# Side-chain swaps in a nanobody against a Chloroflexales RND transporter

Target, an RND transporter sequence from Chloroflexales (possibly a single domain): MSDRRENALHIPAAAVRSENGANVVSVVSTDKDGNQTVATQPVELGLRTSDQVEILSGLSDGQQVLVKE

Starting nanobody (VHH): EVQLQASGGGLVQAGGSLRLSCAASGSIRFINGAAWYRQSPGKERELVAKSLSGTTTYADSVKGRFTISNDAAKNTVDLQMNSLKPEDTAVYYCNADLVSPSGRVITVYNVWGQGTQVTVSS

Predicted structure:
Amino acid sequence: MSDRRENALHIPAAAVRSENGANVVSVVSTDKDGNQTVATQPVELGLRTSDQVEILSGLSDGQQVLVKE
Amino acid sequence: EVQLQASGGGLVQAGGSLRLSCAASGSIRFINGAAWYRQSPGKERELVAKSLSGTTTYADSVKGRFTISNDAAKNTVDLQMNSLKPEDTAVYYCNADLVSPSGRVITVYNVWGQGTQVTVSS
């Protein structure tokens, strides 16, 4: 019954880090004054490759995820 | 890989003009903000011009002479420099938030370009 998505949610593996035993990413937001802020977002990971990782939960379409240098 | 390339520097006489360009490679696009900085030998890197969400900010020393602009068609952020002075001599760097078009989320990279030398002679 469920539709298959044309593209799964993937992000660069470098965007994911481990904090206190949880997988987290940094989500970028712009506040009402135009300043960018970064929030830590826990995520559930799926399949990993050398460069990419699937995100099963914790991110929504259109969110901005920061990849550290 | 995410890359920025600054170009357009060179040698120019005082009173002249140059246009610097900061280009993102491939399918990577500018997203929130971009800025131009400059650094003279022995000095700290200083902000020259910043564009964030349609708002522009300039260092006092360049107001009225420099204009930052975004060219979405070329995927560049440019710095038009008019009425150049010897004091504008520096290596100019761009810094920007970039995104690659992909999937369901926006991946954001804050990236510095390589410098481009501007030399203004008397």

The site comprises target residues Asn7 to Pro12 and Ser60 to Glu69, each stretch part strand and part loop. The binder's CDR3 runs alongside, making backbone hydrogen bonds with target Gly62, Gln63, Val65 and Val67. Numbering is sequential along each chain and follows no antibody scheme.

Nothing here is measured: structures and outcomes alike are computed predictions. Each trial swaps binder residues in the working design, the best one so far.

## Trial 1: Ile106 to Leu

Q: Binder Ile106 pairs its backbone with target Gln63 and Val65 and rests against Gln64. Does a swap to Leu do anything to predicted binding?

A: Yes, it is predicted to weaken it. The variant cannot be placed reliably on the target. Isoleucine branches at its beta carbon, which may favor the extended shape needed for backbone pairing.

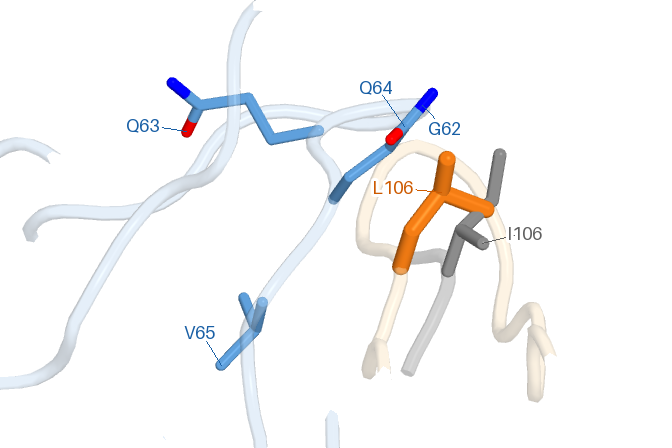
Ile106 to Leu, overlaid on the earlier pose, with the old side chain gray, the new one orange and target Gln63, Gln64 and Val65 blue. In every panel, a dashed line is a polar contact in that particular model; the description keeps to bonds found in a majority of the models.

## Trial 2: Val105 to Thr

Q: Binder Val105 touches target Leu9. Is the Thr variant a predicted improvement or a regression?

A: A regression, and no clear binding position emerges. Threonine has nearly valine's shape but trades a methyl for a hydroxyl, probably a poor match for leucine.

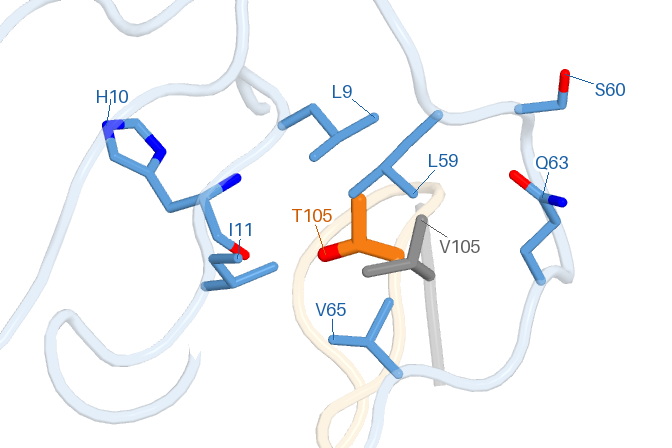
Val105 to Thr, overlaid on the earlier pose near target Leu9, Ile11 and Val65.

## Trial 3: Arg104 to Pro

Q: Binder Arg104 lies against target Leu9 and Asp61, forms a salt bridge with that aspartate and shares a backbone hydrogen bond with target Gly62. Is the prediction for Pro better, worse or a tie?

A: Worse. The modelled complex is uncertain. Proline removes the charge and the long side chain while constraining the backbone, and any of these could matter.

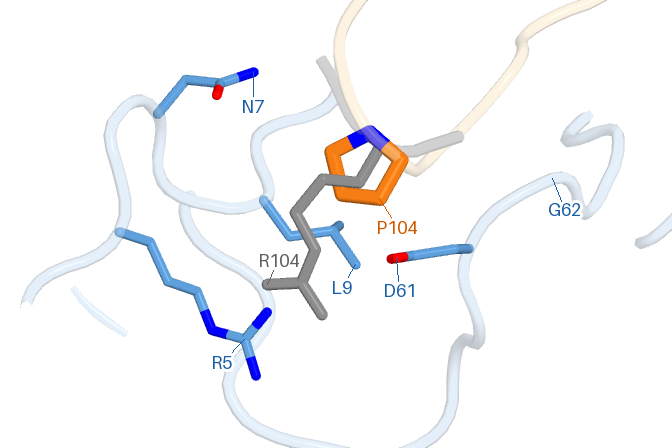
Arg104 to Pro, overlaid on the earlier pose near target Leu9, Asp61 and Gly62.

## Trial 4: Val105 to Gly and Thr107 to Val

Q: Binder Val105 touches target Leu9, while Thr107 meets target Pro12 and Val67. Is binding predicted to be better with Gly105 and Val107?

A: No, worse, with no dependable placement. Glycine's flexibility and missing side chain may be responsible, but this trial cannot separate the swaps.

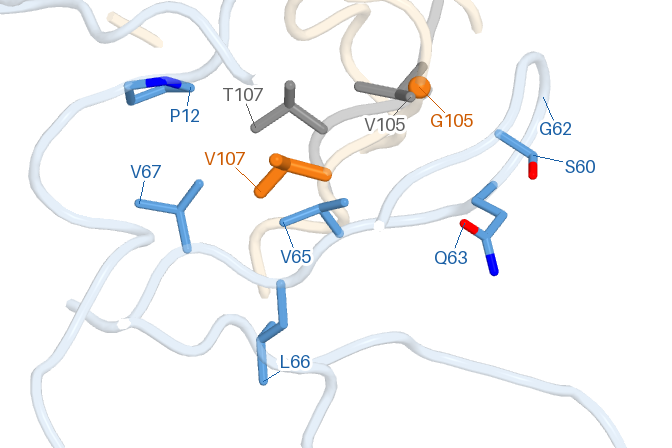
Val105 to Gly and Thr107 to Val, overlaid on the earlier pose near target Pro12, Val65 and Val67.

## Trial 5: Asp97 to Tyr and Arg104 to Tyr

Q: Binder Asp97, in CDR3, has no consistent target contact, whereas Arg104 engages target Leu9, Asp61 and Gly62. Does making both Tyr cost predicted affinity?

A: Yes, predicted affinity is lost, and the new contacts are uncertain. Removing the salt bridge is a plausible cause, though binder Tyr97 might also disturb the loop.

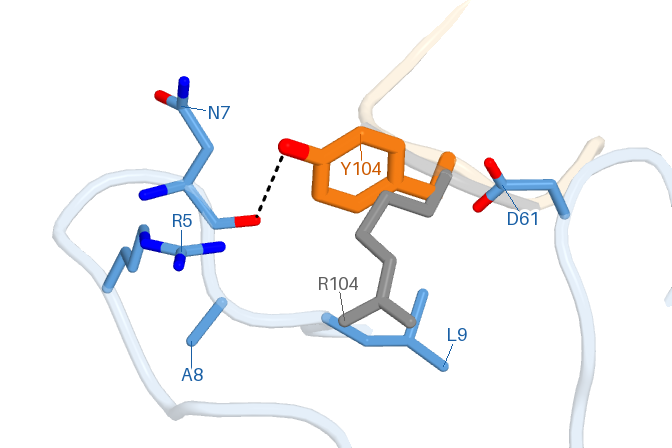
Arg104 to Tyr, near target Asn7, Leu9 and Asp61.

## Trial 6: Val105 to Pro

Q: Does swapping binder Val105, which sits against target Leu9, for Pro affect predicted binding at all?

A: Yes, modelled binding weakens, and the nanobody has no well-defined position. Proline is nonpolar but may kink a segment that pairs with the target's backbone.

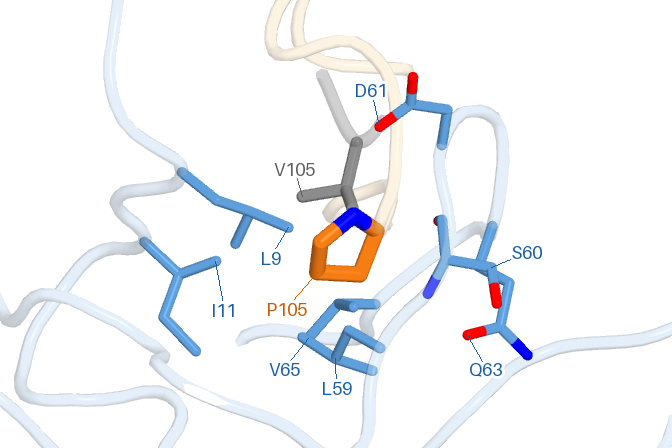
Val105 to Pro, overlaid on the earlier pose near target Leu9, Ile11 and Val65.

## Trial 7: Ser53 to Gly and Val105 to Ser

Q: Binder Ser53, in CDR2, makes no lasting target contact, and Val105 touches target Leu9. Is Gly53 with Ser105 a predicted improvement or a regression?

A: A regression, without a trustworthy complex to inspect. Small, polar serine probably suits the leucine poorly, although the CDR2 swap may contribute.

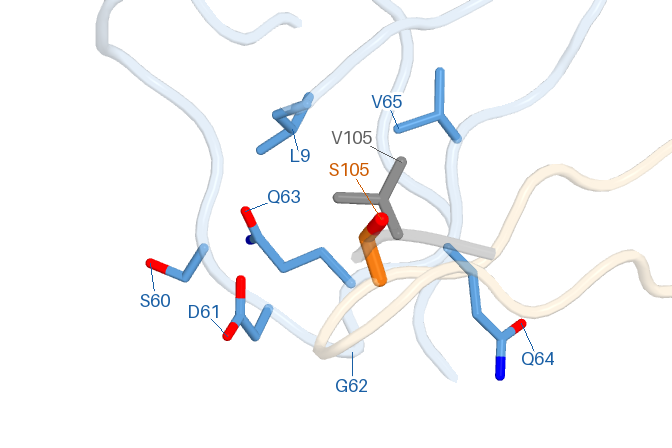
Val105 to Ser, overlaid on the earlier pose near target Leu9, Gln63 and Val65.

## Trial 8: Tyr109 to Asn

Q: Binder Tyr109 lies on target Pro12 and Val67. Which tag fits the prediction for Asn: better, worse or tie?

A: Worse, and its placement is unresolved. A short amide probably cannot cover these nonpolar residues as a ring does. The starting nanobody remains the working design.

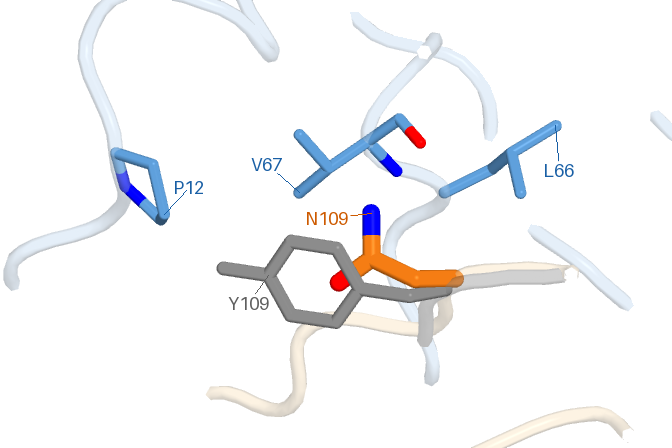
Tyr109 to Asn, overlaid on the earlier pose near target Pro12, Leu66 and Val67.

## Trial 9: Asn32 to Gln

Q: Binder Asn32, in CDR1, touches target Gln36. Is the nanobody predicted to bind better with Gln here?

A: Yes, far better, and the swap joins the working design. Binder Gln32 hydrogen-bonds to target Gln64. In CDR3, Val105 gains contact with target Ile11 and Val65, and Thr107 with target Val65. The extra methylene apparently lets the amide reach the strand that CDR3 pairs with, which may seat the whole loop more firmly.

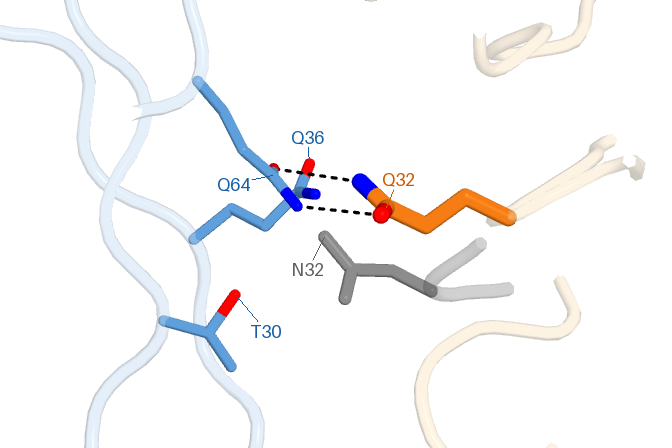
Asn32 to Gln, near target Thr30, Gln36 and Gln64.

## Trial 10: Val105 to His

Q: Binder Val105 now sits among target Leu9, Ile11, Leu59 and Val65. Does the His variant lose predicted affinity?

A: Yes, the predicted loss is large, and no reliable arrangement emerges. Histidine is probably too bulky and polar for this hydrophobic cluster.

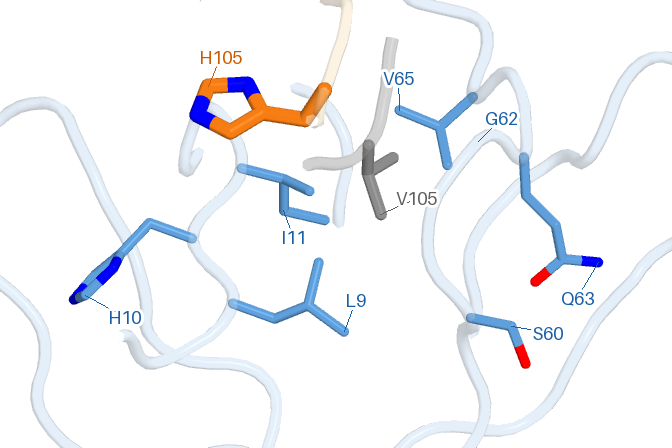
Val105 to His, overlaid on the earlier pose near target Leu9, Ile11 and Val65.

## Trial 11: Val105 to Thr and Ile106 to Val

Q: Binder Val105 contacts that same cluster, and Ile106 runs along target Gln63 to Val65. Do Thr105 and Val106 together change predicted binding?

A: Yes, they are predicted to weaken it greatly, leaving the contacts uncertain. Thr105 alone is unfavorable in trial 2, so its hydroxyl is a suspect, but shortening binder Ile106 may also count.

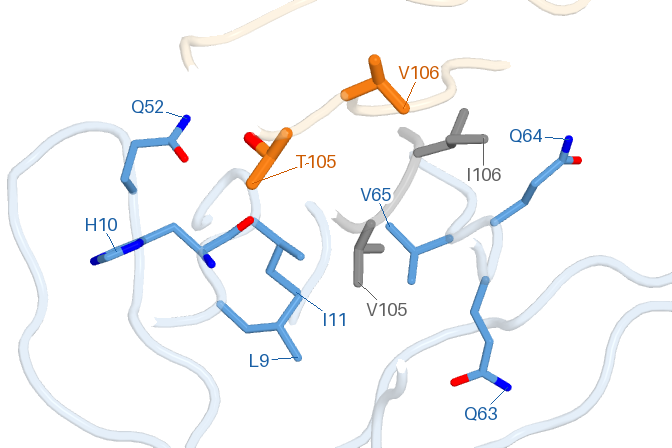
Val105 to Thr and Ile106 to Val, overlaid on the earlier pose near target Leu9, Gln64 and Val65.

## Trial 12: Ser100 to Gly and Thr107 to Val

Q: Binder Ser100, in CDR3, has no regular target contact, and Thr107 touches target Pro12 and Val65. Is Gly100 with Val107 a predicted improvement or a regression?

A: An improvement, and both swaps enter the working design. Binder Gly100 still has no regular partner, and Val107 keeps only target Pro12. Binder Tyr109 regains contact with that proline, while Val105 loses target Ile11.

Valine may suit the nonpolar proline ring better than threonine does, and glycine may ease the loop's turn, but neither swap can be credited alone. Val107 also appears in trial 4, hinting that Gly105 is the liability there.

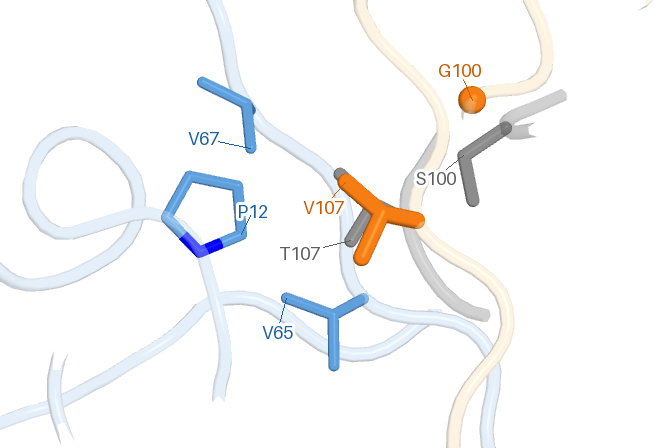
Thr107 to Val and Ser100 to Gly, with target Pro12, Val65 and Val67.

## Trial 13: Arg104 to Ser

Q: Besides engaging target Leu9, Asp61 and Gly62, binder Arg104 now touches target Asn7 and hydrogen-bonds to its backbone. Is the prediction for Ser better, worse or a tie?

A: Worse, by a wide margin. Only the backbone bond to target Gly62 survives at this position. Serine is uncharged and seems too short to replace arginine's packing.

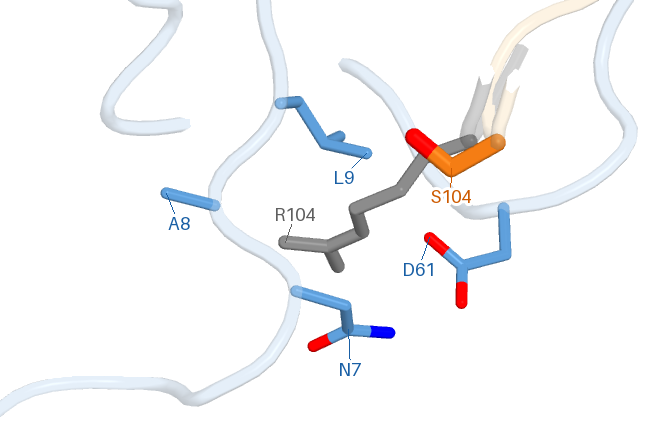
Arg104 to Ser, near target Asn7, Leu9 and Asp61.

## Trial 14: Arg104 to Leu and Val105 to Leu

Q: Binder Arg104 engages target Asn7, Leu9, Asp61 and Gly62, and Val105 touches target Leu9 and Val65. Is predicted binding better with Leu at both?

A: No, worse. Leu104 keeps the packing and the bond to target Gly62, but loses the salt bridge and the hydrogen bond to target Asn7. Leu105 touches target Leu9 and trades Val65 for Gln63. Lost polar bonds, a poorer fit at 105, or both could explain this.

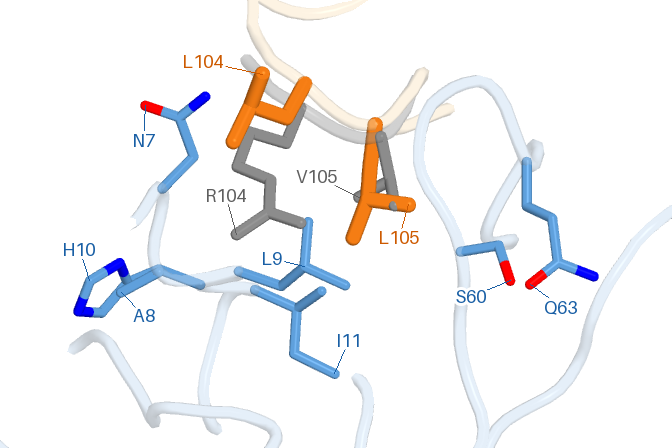
Arg104 to Leu and Val105 to Leu, near target Asn7, Leu9 and Gln63.

## Trial 15: Arg104 to Met

Q: With binder Arg104 spanning target Asn7, Leu9 and Asp61 as before, does a lone swap to Met cost predicted affinity?

A: Yes, predicted affinity falls, though less than with serine. Met104 still meets target Leu9 and Asp61 and bonds to Gly62, but the salt bridge and Asn7 contacts disappear. Binder Tyr109 also loses target Glu69. Length seems to supply part of arginine's contribution, and its charged tip the rest.

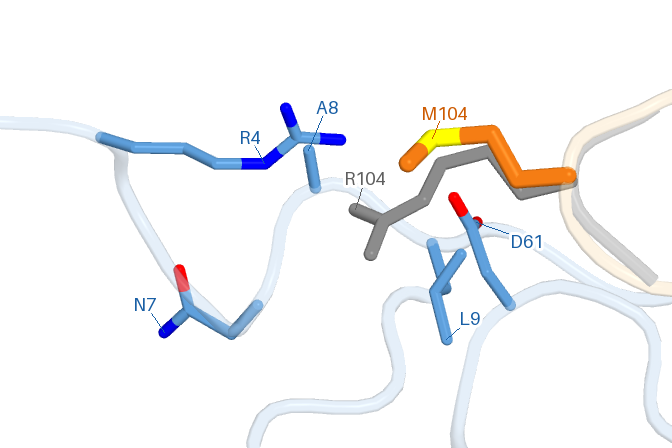
Arg104 to Met, near target Asn7, Leu9 and Asp61.

## Trial 16: Val107 to Thr and Tyr109 to Ser

Q: Binder Val107 touches target Pro12, and Tyr109 lies on target Pro12, Val67 and Glu69. Do Thr107 and Ser109 do anything to predicted binding?

A: Yes, modelled binding weakens sharply, with no credible placement. Both swaps remove nonpolar surface beside target Pro12. Trial 8 suggests that losing the ring matters, but each swap's share is unknown.

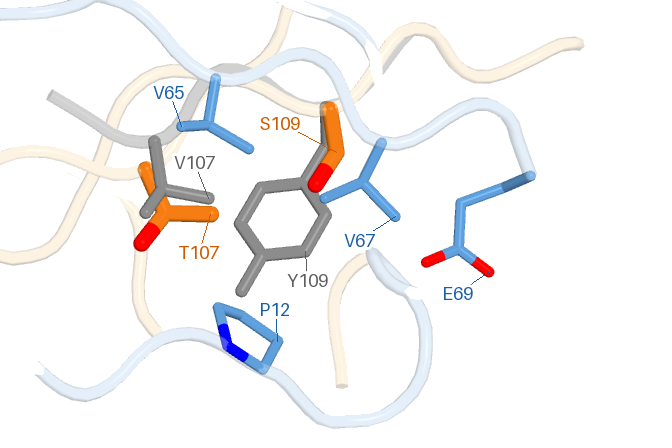
Val107 to Thr and Tyr109 to Ser, overlaid on the earlier pose near target Pro12, Val67 and Glu69.

## The design with Asn32 to Gln, Ser100 to Gly and Thr107 to Val

The best design overall comes from trial 12. It is predicted to bind far better than the start, and its interface is modelled with moderate confidence.

Final sequence: EVQLQASGGGLVQAGGSLRLSCAASGSIRFIQGAAWYRQSPGKERELVAKSLSGTTTYADSVKGRFTISNDAAKNTVDLQMNSLKPEDTAVYYCNADLVGPSGRVIVVYNVWGQGTQVTVSS

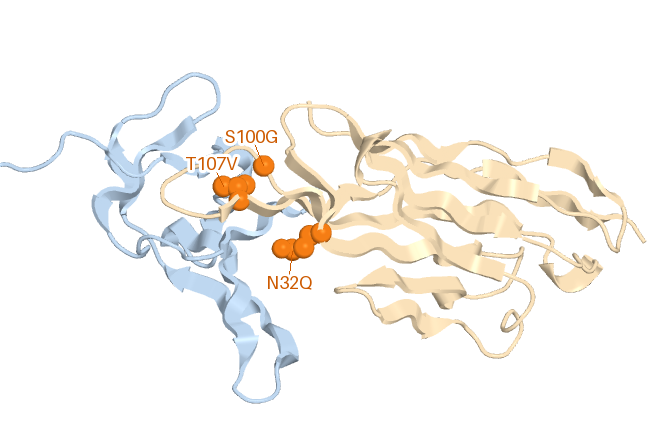
The whole final complex, with the target pale blue, the binder pale orange and side chains that differ from the start as orange spheres.

## What this target wants from a binder

The predictions favor an extended CDR3 whose backbone, at positions 104, 106, 108 and 110, pairs with the target from Gly62 to Glu69. They prefer arginine at 104, which combines reach with a charge for target Asp61, and compact, nonpolar valine at 105 against target Leu9 and Val65. Binder Ile106 and the untested Val108 rest on target Gln64, while binder Val107 and aromatic Tyr109 cover target Pro12.

In CDR1, Gln32 gives the largest predicted gain, although its hydrogen bond to target Gln64 is not among the final design's consistent contacts. Binder Gly100 and Val107 are supported only as a pair.

The predictions disfavor proline at binder 104 or 105, uncharged residues at 104, polar ones at 105, leucine at 106 and small polar replacements for the ring at 109.